# Reading the interface between a minibinder and a Kp4 domain protein

Our target is a killer toxin Kp4 domain-containing protein from Basidiomycota, and the sequence may represent just one domain of it.

Target sequence: MKFFSAVSIAAAASTLASAATLPGLMKRQGNIDDRPTCGTTGDATLSDCQWLHDNWPDFPDWSPTCHYWGGSIQTAWRPACHGNCCVYVDWNGGLWADIQTAVGHLLGCGDKGKNTVNGVLQVVDSGRVCISNGDGCGDCFED

The site combines a helical stretch near the target's N-terminus with a surface of strands and tryptophan-bearing loops. Against it sits a three-helix minibinder of 66 residues.

Starting binder: GMTAVEAVKKVIAALKEEYPDSYDFIKAMNELLNIVLTLAYELGSEDLEEAGEYLEKEISEEFKKQ

Modelled complex:
């Protein structure tokens, strides 16, 4: 399998290099959609999410990852948690401050009576920001 | 023969040369990661699983340089 595995990786690299001819001239737009989708992800504790937003870490921790199905196995990142509230992104190319702003919008999905919140918000160029409970990918990005 | 980790290291070096913009480089590495993880799952390959883990770590380190 090692020979076959290395050949498979070399083939994938050739495909990625060919795709690199796509224009790099298009600039990313860092716009955040202000209408989150509520009620579709795992329940986080609202007060924990409020605290995380208000005490936003200076730096993300990009080491925690999870995997989900999106036509193939995909990777998401979980750069910050507080208590039973975690932030996930399916693309980590956005600014850390824009992820904080997205979390701020996602707090609007909260139920103060139950002290719960969950949801996902699209950031332009296919990045999604999700708040959830920290289990796996938090049901954030299933296809 | 060459391990999948050794192959991934060579591909990363080639991607860095091809994509001098850090955003494009990280995007290419992430696309490679998803391919490697899908192959590891389909083939049941521990060699590819180790390569996926290595690649995830490299992406995380590259983000820290941002």
């Amino acid at each position: 399998m090692k020979f076959f595995s290395a050949v498979s990786i070399a083939a994938a690299a050739s495909t990625l290099a060919s795709a690199a001819t796509l224009p790099g001239l298009m600039k990313r737009q860092g716009n955040i959609d202000d209408r989150p989708t509520c009620g579709t992800t795992g329940d986080a504790t609202l007060s924990d999410c409020q605290w995380l937003h208000d005490n936003w870490p200076d730096f993300p921790d990009w080491s925690p990852t999870c995997h989900y199905w999106g036509g193939s196995i995909q990777t998401a990142w979980r750069p910050a948690c507080h208590g039973n509230c975690c932030v996930y992104v399916d693309w980590n190319g956005g600014l850390w401050a824009d992820i904080q702003t997205a979390v701020g919008h996602l707090l609007g999905c909260g139920d103060k009576g139950k002290n719960t919140v969950n949801g996902v918000l699209q950031v332009v160029d296919s990045g999604r920001v999700c708040i959830s409970n920290g289990d796996g990918c938090g049901d954030c990005f299933e296809d | 023969g060459m391990t999948a980790v050794e192959a991934v290291k060579k591909v990363i070096a080639a991607l860095k040369e091809e994509y001098p913009d850090s955003y494009d480089f990280i995007k290419a590495m992430n696309e490679l990661l998803n391919i490697v993880l899908t192959l590891a799952y389909e083939l049941g390959s521990e060699d590819l699983e180790e390569a996926g883990e290595y690649l995830e770590k490299e992406i995380s380190e590259e983000f820290k340089k941002q």

Every structure and binding effect here is a computational prediction, with no experimental measurement behind it. In each round, a script makes substitutions in the binder, and we compare the result with the parent sequence, meaning the best design so far.

## Helix 2 and the N-terminal edge

We begin with Y23G, at a helix 2 tyrosine that rests against the target's W91. The substitution is predicted to impair binding, and the variant has no reliable placement on the target. Glycine gives up the aromatic ring and favors helices poorly, and either could matter.

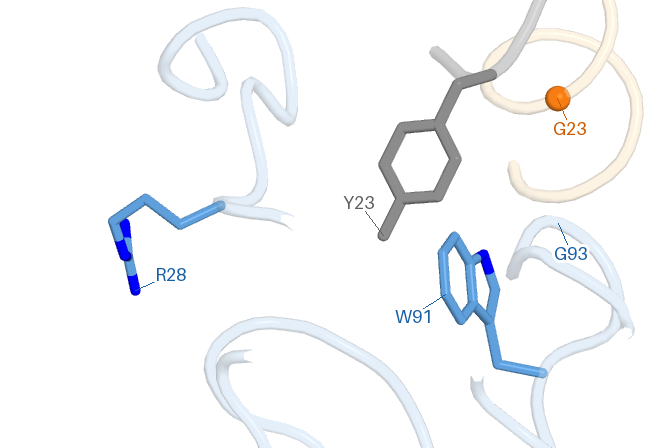
Y23G beside target R28, W91 and G93, with the old side chain gray, the new one orange and target residues blue, as in all the close-ups. In every panel, a dashed line is a polar contact in that particular model; the text counts only contacts that most of the models share.

Round two pairs M2D with L32M. The binder's M2, in the opening loop, grazes target K2 and A6, while L32 in helix 2 lies against target L16. The modelled interaction is essentially unchanged, and we keep the parent sequence. D2 finds no lasting partner and M32 only brushes target T15, suggesting that neither original contact is crucial here.

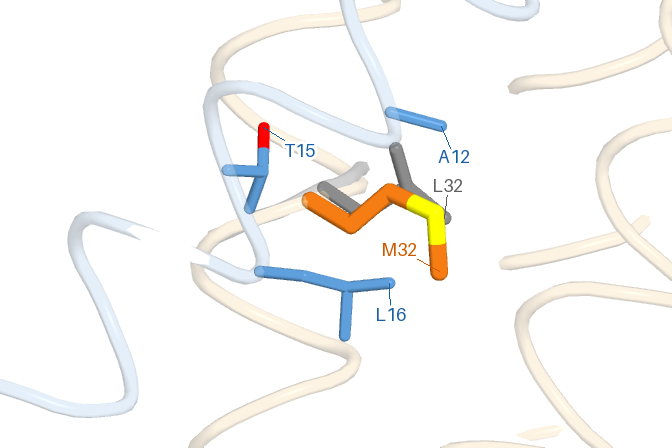
L32M with target A12, T15 and L16.

Next, D47E lengthens a helix 3 side chain that just reaches target K2 and S5. Predicted binding stays about level, so the substitution is not retained. Glutamate sits more fully against both residues, and binder K27 picks up target L25. Extra contact evidently need not bring an advantage.

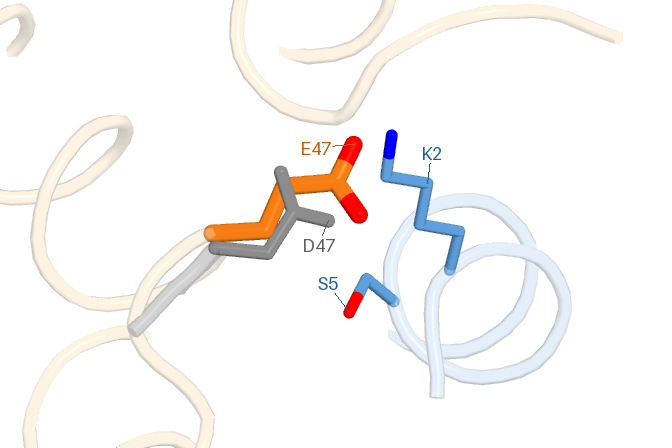
D47E with target K2 and S5.

## Helix 3 and the strand-and-loop surface

Round four combines E56L and F63I in helix 3. E56 hydrogen-bonds to target T65 and H67, and F63 leans on target W62 and N92. Together the substitutions are expected to hurt, and no dependable pose emerges. Leucine cannot make those hydrogen bonds and isoleucine lacks a flat ring, but we cannot tell which loss matters.

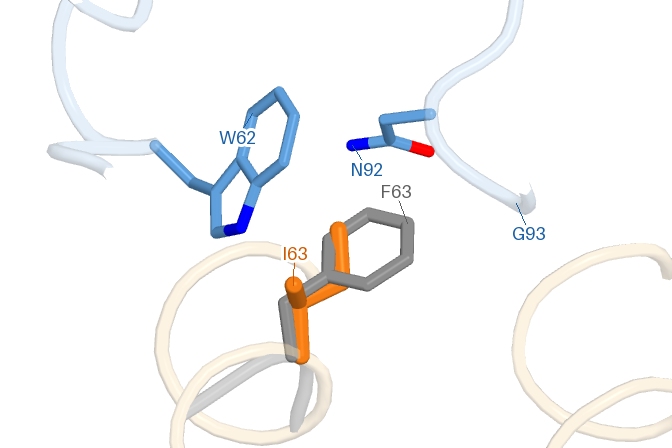
F63I, with the variant laid onto the parent's pose, near target W62, N92 and G93.

Now take S22Y with E56T. S22, early in helix 2, has no regular partner, while E56 still bonds to target T65 and H67. The modelled interaction gets much stronger, and this becomes the parent sequence.

Y22 lightly touches target N92 and G93, and T56 only skims T65. Elsewhere, binder S60 gains a hydrogen bond to target W77 and binder Q66 one to the backbone of G94, while binder L37 loses target H67. Perhaps the shorter residue lets helix 3 settle as the tyrosine reaches toward the loop, though neither substitution can claim the credit alone.

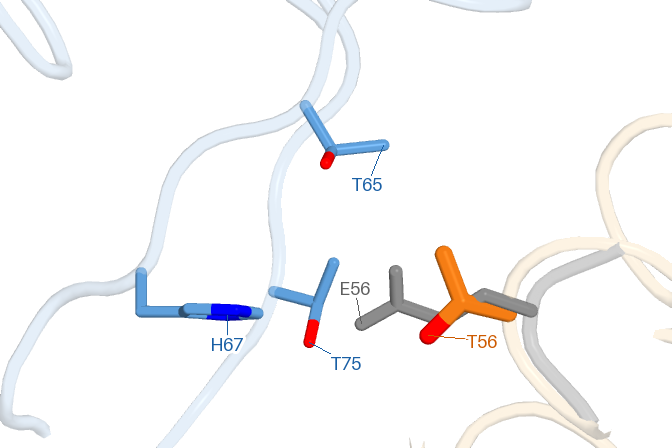
E56T with target T65, H67 and T75.

Round six brings Y23Q, D47E and F63L. In this parent, Y23 lies against target R28, W91, G93 and D125, D47 hydrogen-bonds to target S5, and F63 nestles among target W62, W77, W91 and N92. The combination is predicted to impair binding severely.

Q23 makes only glancing contacts, E47 trades S5 for K2, and L63 loses W77 and W91. Binder S60 also loses its bond to W77, although binder N34 gains one to target T75. Since D47E was neutral in the earlier parent, the missing aromatic rings are the likelier cause.

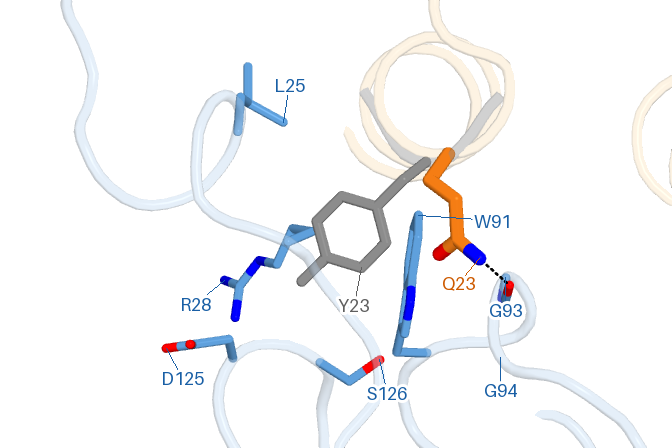
Y23Q with target residues including R28, W91, G93 and D125.

F63Y, on its own, adds a hydroxyl to the ring sitting among target W62, W77, W91 and N92. This is expected to help greatly, and we carry it forward. Tyrosine keeps those neighbors and adds a hydrogen bond to the backbone of N92. The likely lesson is that this spot rewards an aromatic face with a polar tip.

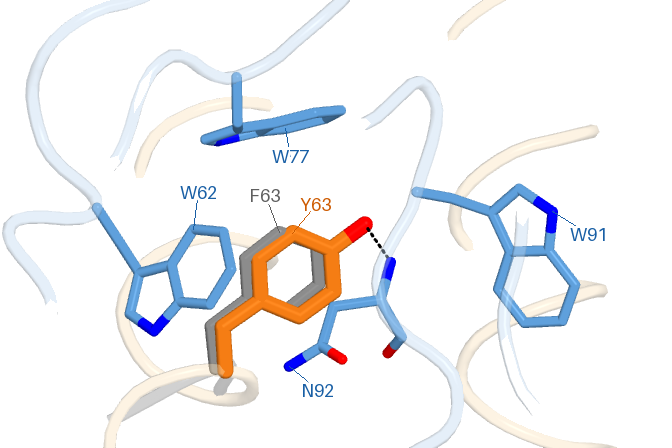
F63Y with target W62, W77, W91 and N92.

Round eight makes T3N, Y63F and K64N. Binder T3, in the opening loop, contacts target K2, Y63 holds the tryptophans and the N92 backbone, and neighboring K64 brushes target W62. Here the modelled interaction gets much weaker.

N3 has no lasting contact, and N64 only grazes target P60 and W62. F63 loses W91 and the backbone bond, binder Y22 loses its own bond to the N92 backbone, and binder Y23 leaves target D125. A new bond from binder N34 to the target's T75 backbone does not compensate. Given the previous round, removing the hydroxyl probably explains much of this.

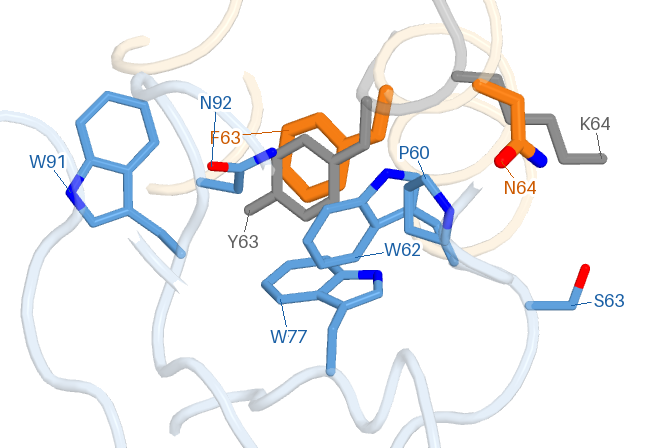
Y63F and K64N with target residues including P60, W62, W77, W91 and N92.

## Helix 2 along the target's strands

We turn to N34W and L48F. N34 in helix 2 hydrogen-bonds to target Q74, and L48 in helix 3 rests on target S5 and I9. The pair is expected to hurt badly, leaving the binder's position uncertain. Both side chains grow, so crowding at either site is plausible.

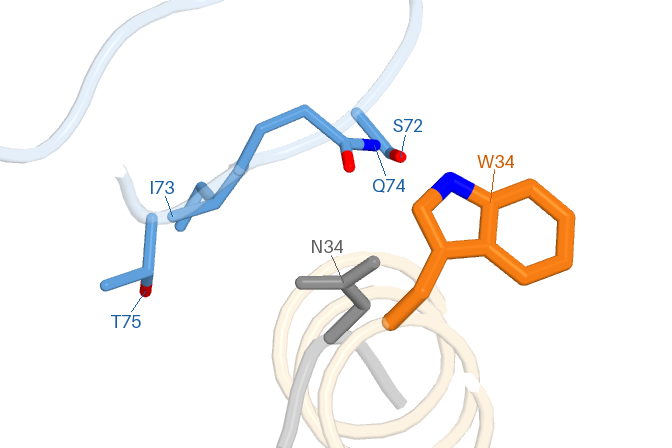
N34W with target S72, I73, Q74 and T75.

N34S puts a smaller polar residue at that same contact with target Q74. It makes little difference to predicted binding, and the parent sequence stays. Serine hydrogen-bonds to target S72, Q74 and the backbone of I73, while binder V11 gains target I9. It appears to be an equivalent way of meeting this polar edge.

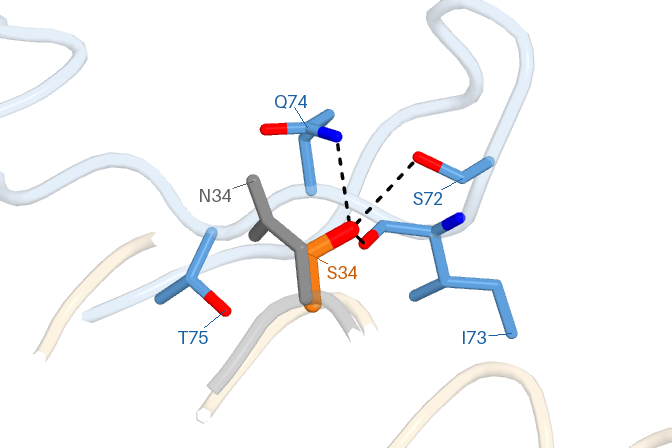
N34S with target S72, I73, Q74 and T75.

Round eleven places E31F and L33Y in helix 2, where E31 contacts target L16 and L33 contacts target T75. A large loss of binding is predicted, with no trustworthy arrangement of the complex. One or both rings may be too bulky for the space available.

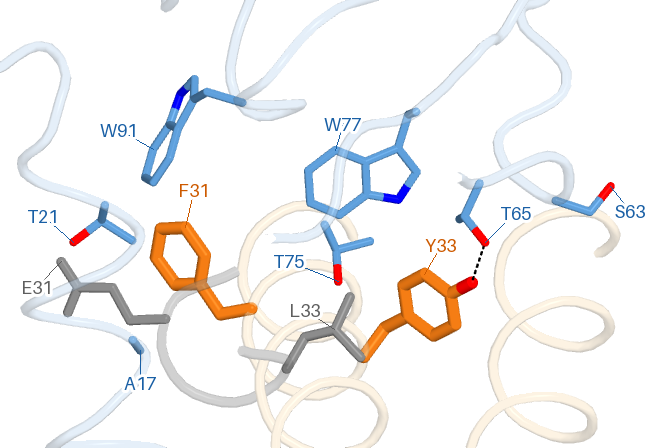
L33Y and E31F with target residues including A17, T21, T65, T75, W77 and W91.

With N34D, the amide bonded to target Q74 becomes a carboxylate of almost the same shape. The substitution is predicted to impair binding sharply, and the binder finds no settled pose. Asparagine and serine can both donate hydrogen bonds, whereas charged aspartate only accepts them. Its negative charge may also sit poorly near the target's backbone carbonyls.

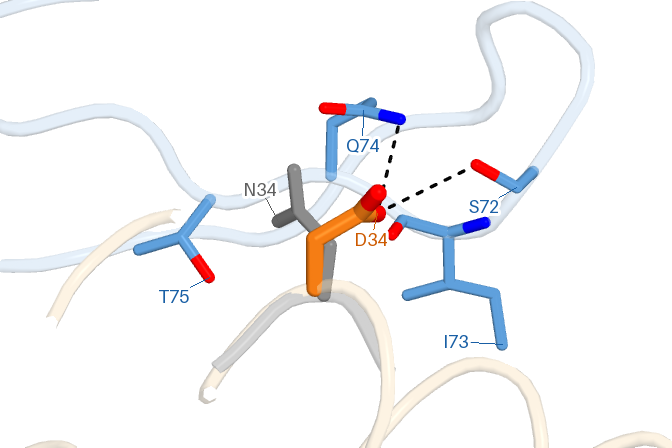
N34D with target S72, I73, Q74 and T75.

## The tryptophan patch and its flanks

I26L rearranges a helix 2 side chain that presses against target W91. The modelled interaction becomes far weaker, and the pose is no longer reliable. Both residues are hydrophobic and equal in size, so the fit probably depends on where the side chain branches.

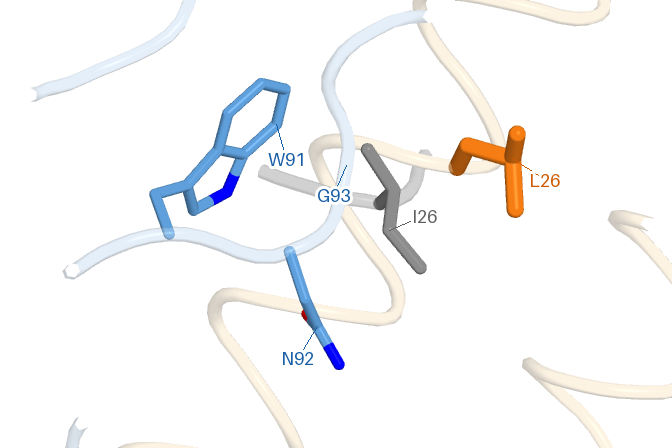
I26L with target W91, N92 and G93.

Round fourteen joins A7S and Q66F. A7 in helix 1 touches target I9, and the binder's terminal Q66 skims target N92, G94 and L95. These substitutions are expected to hurt substantially, and no convincing pose is found. The modest original contacts do not explain so large an effect, and we cannot assign it to either position.

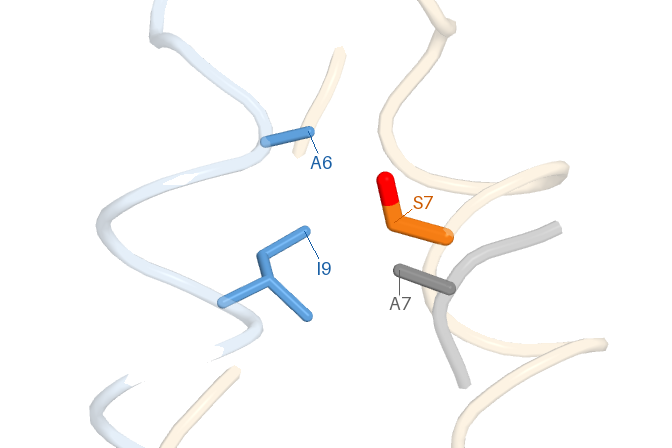
A7S with target A6 and I9.

T56N swaps one small polar residue for another where helix 3 rests on target T65. It is predicted to impair binding heavily, leaving the docking uncertain. Threonine's compact, branched shape and methyl group may suit this strand surface in a way that asparagine's amide does not.

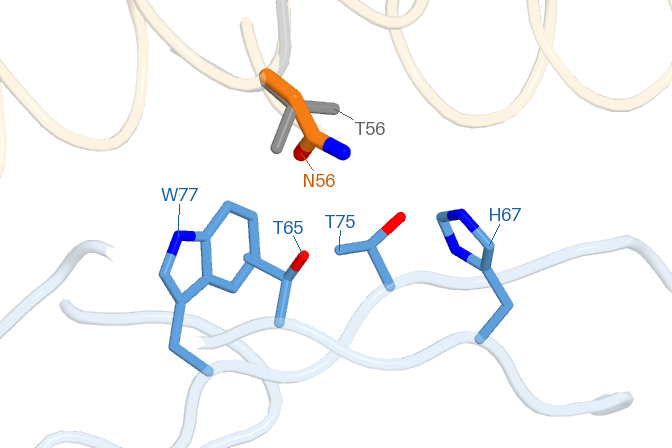
T56N, with the variant laid onto the parent's pose, near target T65, H67, T75 and W77.

I59V trims one carbon from a helix 3 residue lying against target W77. The modelled interaction gets considerably weaker. Valine still reaches W77, but binder Y22 loses target G93 and its bond to the N92 backbone, and binder Y23 loses target D125. Isoleucine may therefore help hold the neighboring helix in position against the target's loops.

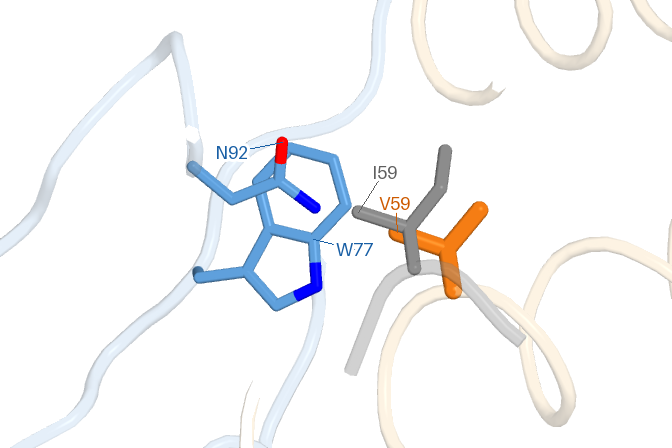
I59V with target W77 and N92.

## Helices 1 and 2 across the site

Round seventeen combines A7K, L32F and N34S. In the parent sequence, these binder residues contact target I9, L16 and Q74, respectively. The trio is predicted to improve binding, and all three substitutions are carried forward.

K7 has no steady partner, F32 lies against L16, and S34 bonds to target S72, Q74 and the I73 backbone. The pose shifts, and binder V8, V11 and I35 let go of target I9, A13 and A12. Because N34S alone was neutral, the gain probably involves the other substitutions or the combination. Close contact with this part of the target's helix appears dispensable.

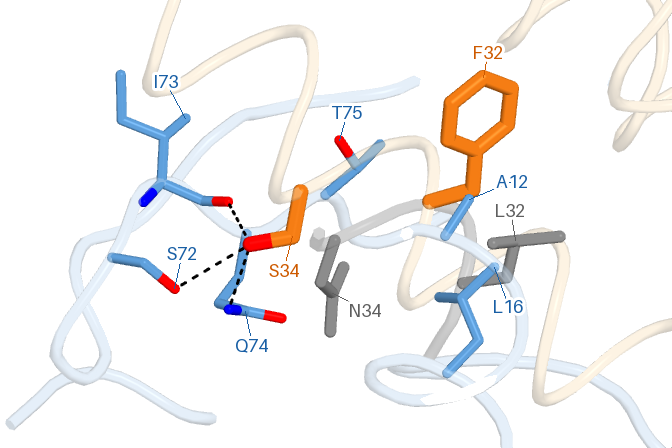
N34S and L32F with target A12, L16, S72, I73, Q74 and T75.

Then come A13V, Y23E and I59V. Binder A13 in helix 1 has no regular target contact, Y23 spans target R28, W91, G93 and D125, and I59 meets target W77. This set is expected to hurt a great deal, and it yields no dependable pose. I59V was already costly by itself, while glutamate at 23 removes a ring and may bring negative charge near D125. The share of each is unresolved.

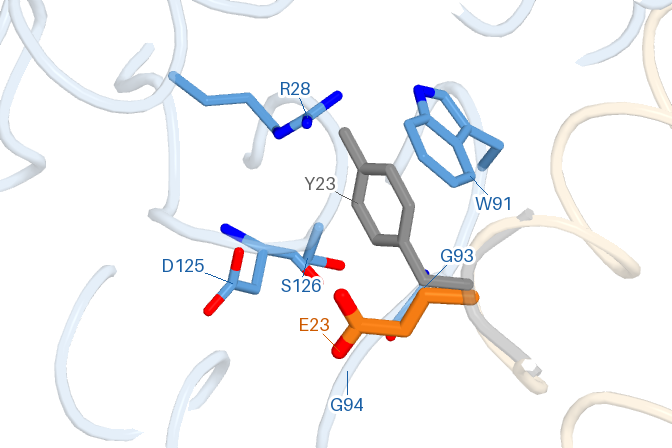
Y23E, with the variant laid onto the parent's pose, near target residues including R28, W91, G93 and D125.

Round nineteen makes N30L and T38V in helix 2. N30 rests against target W77, and T38 hydrogen-bonds to the backbone of target I73. The modelled interaction weakens drastically, and the binder's placement becomes uncertain. Valine resembles threonine but lacks its hydroxyl, a plausible cause, though leucine may also fit poorly beside W77.

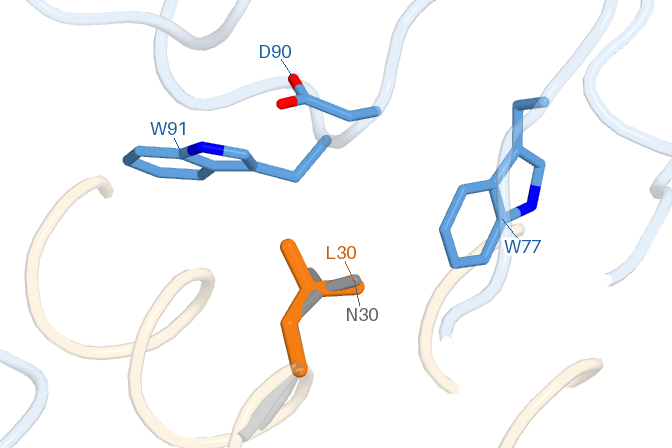
N30L, with the variant laid onto the parent's pose, near target W77, D90 and W91.

## The interface as a whole

The best design overall comes from round seventeen and carries A7K, S22Y, L32F, N34S, E56T and F63Y. Its modelled interface is confident, and it is predicted to bind much better than the starting design.

Final binder: GMTAVEKVKKVIAALKEEYPDYYDFIKAMNEFLSIVLTLAYELGSEDLEEAGEYLTKEISEEYKKQ

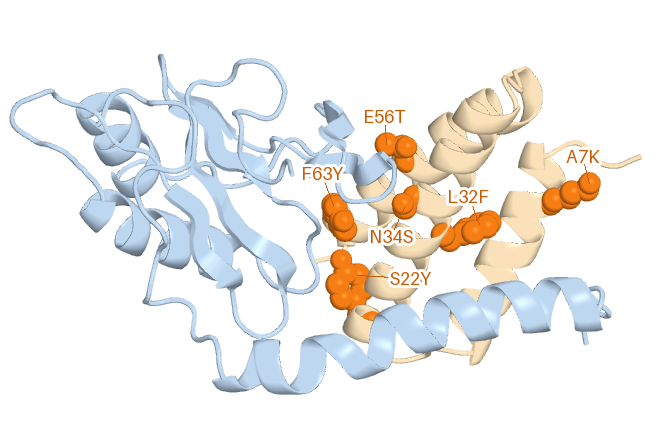
The whole final complex, with the target pale blue, the binder pale orange and side chains that differ from the start shown as orange spheres.

So what does this target want? Above all, the predictions favor aromatic and branched hydrophobic side chains around its W62, W77 and W91. Tyrosine at binder position 63 has the clearest support, combining ring contact with a hydrogen bond to the target's N92 backbone. Binder Y23 covers the other side of W91, and Y22, introduced together with T56, also bonds to N92. Isoleucine is preferred at both 26 and 59, and binder S60 bonds to target W62 and W77.

Along the strands, the predictions favor compact, uncharged polar residues on the binder: serine or asparagine at 34, threonine at 56 and, less certainly, threonine at 38. Binder L33, L37 and Y41 cover target T75 and I73, while F32 meets target L16. Contacts toward the target's extreme N-terminus look more negotiable.

The predictions argue against giving up the ring at 23 or 63, placing a negative charge at 34 and, more tentatively, crowding the middle of helix 2 with new rings at 31, 33 or 34. They also warn against assuming that a conservative substitution is safe, since I26L, T56N and I59V each carry a large predicted cost.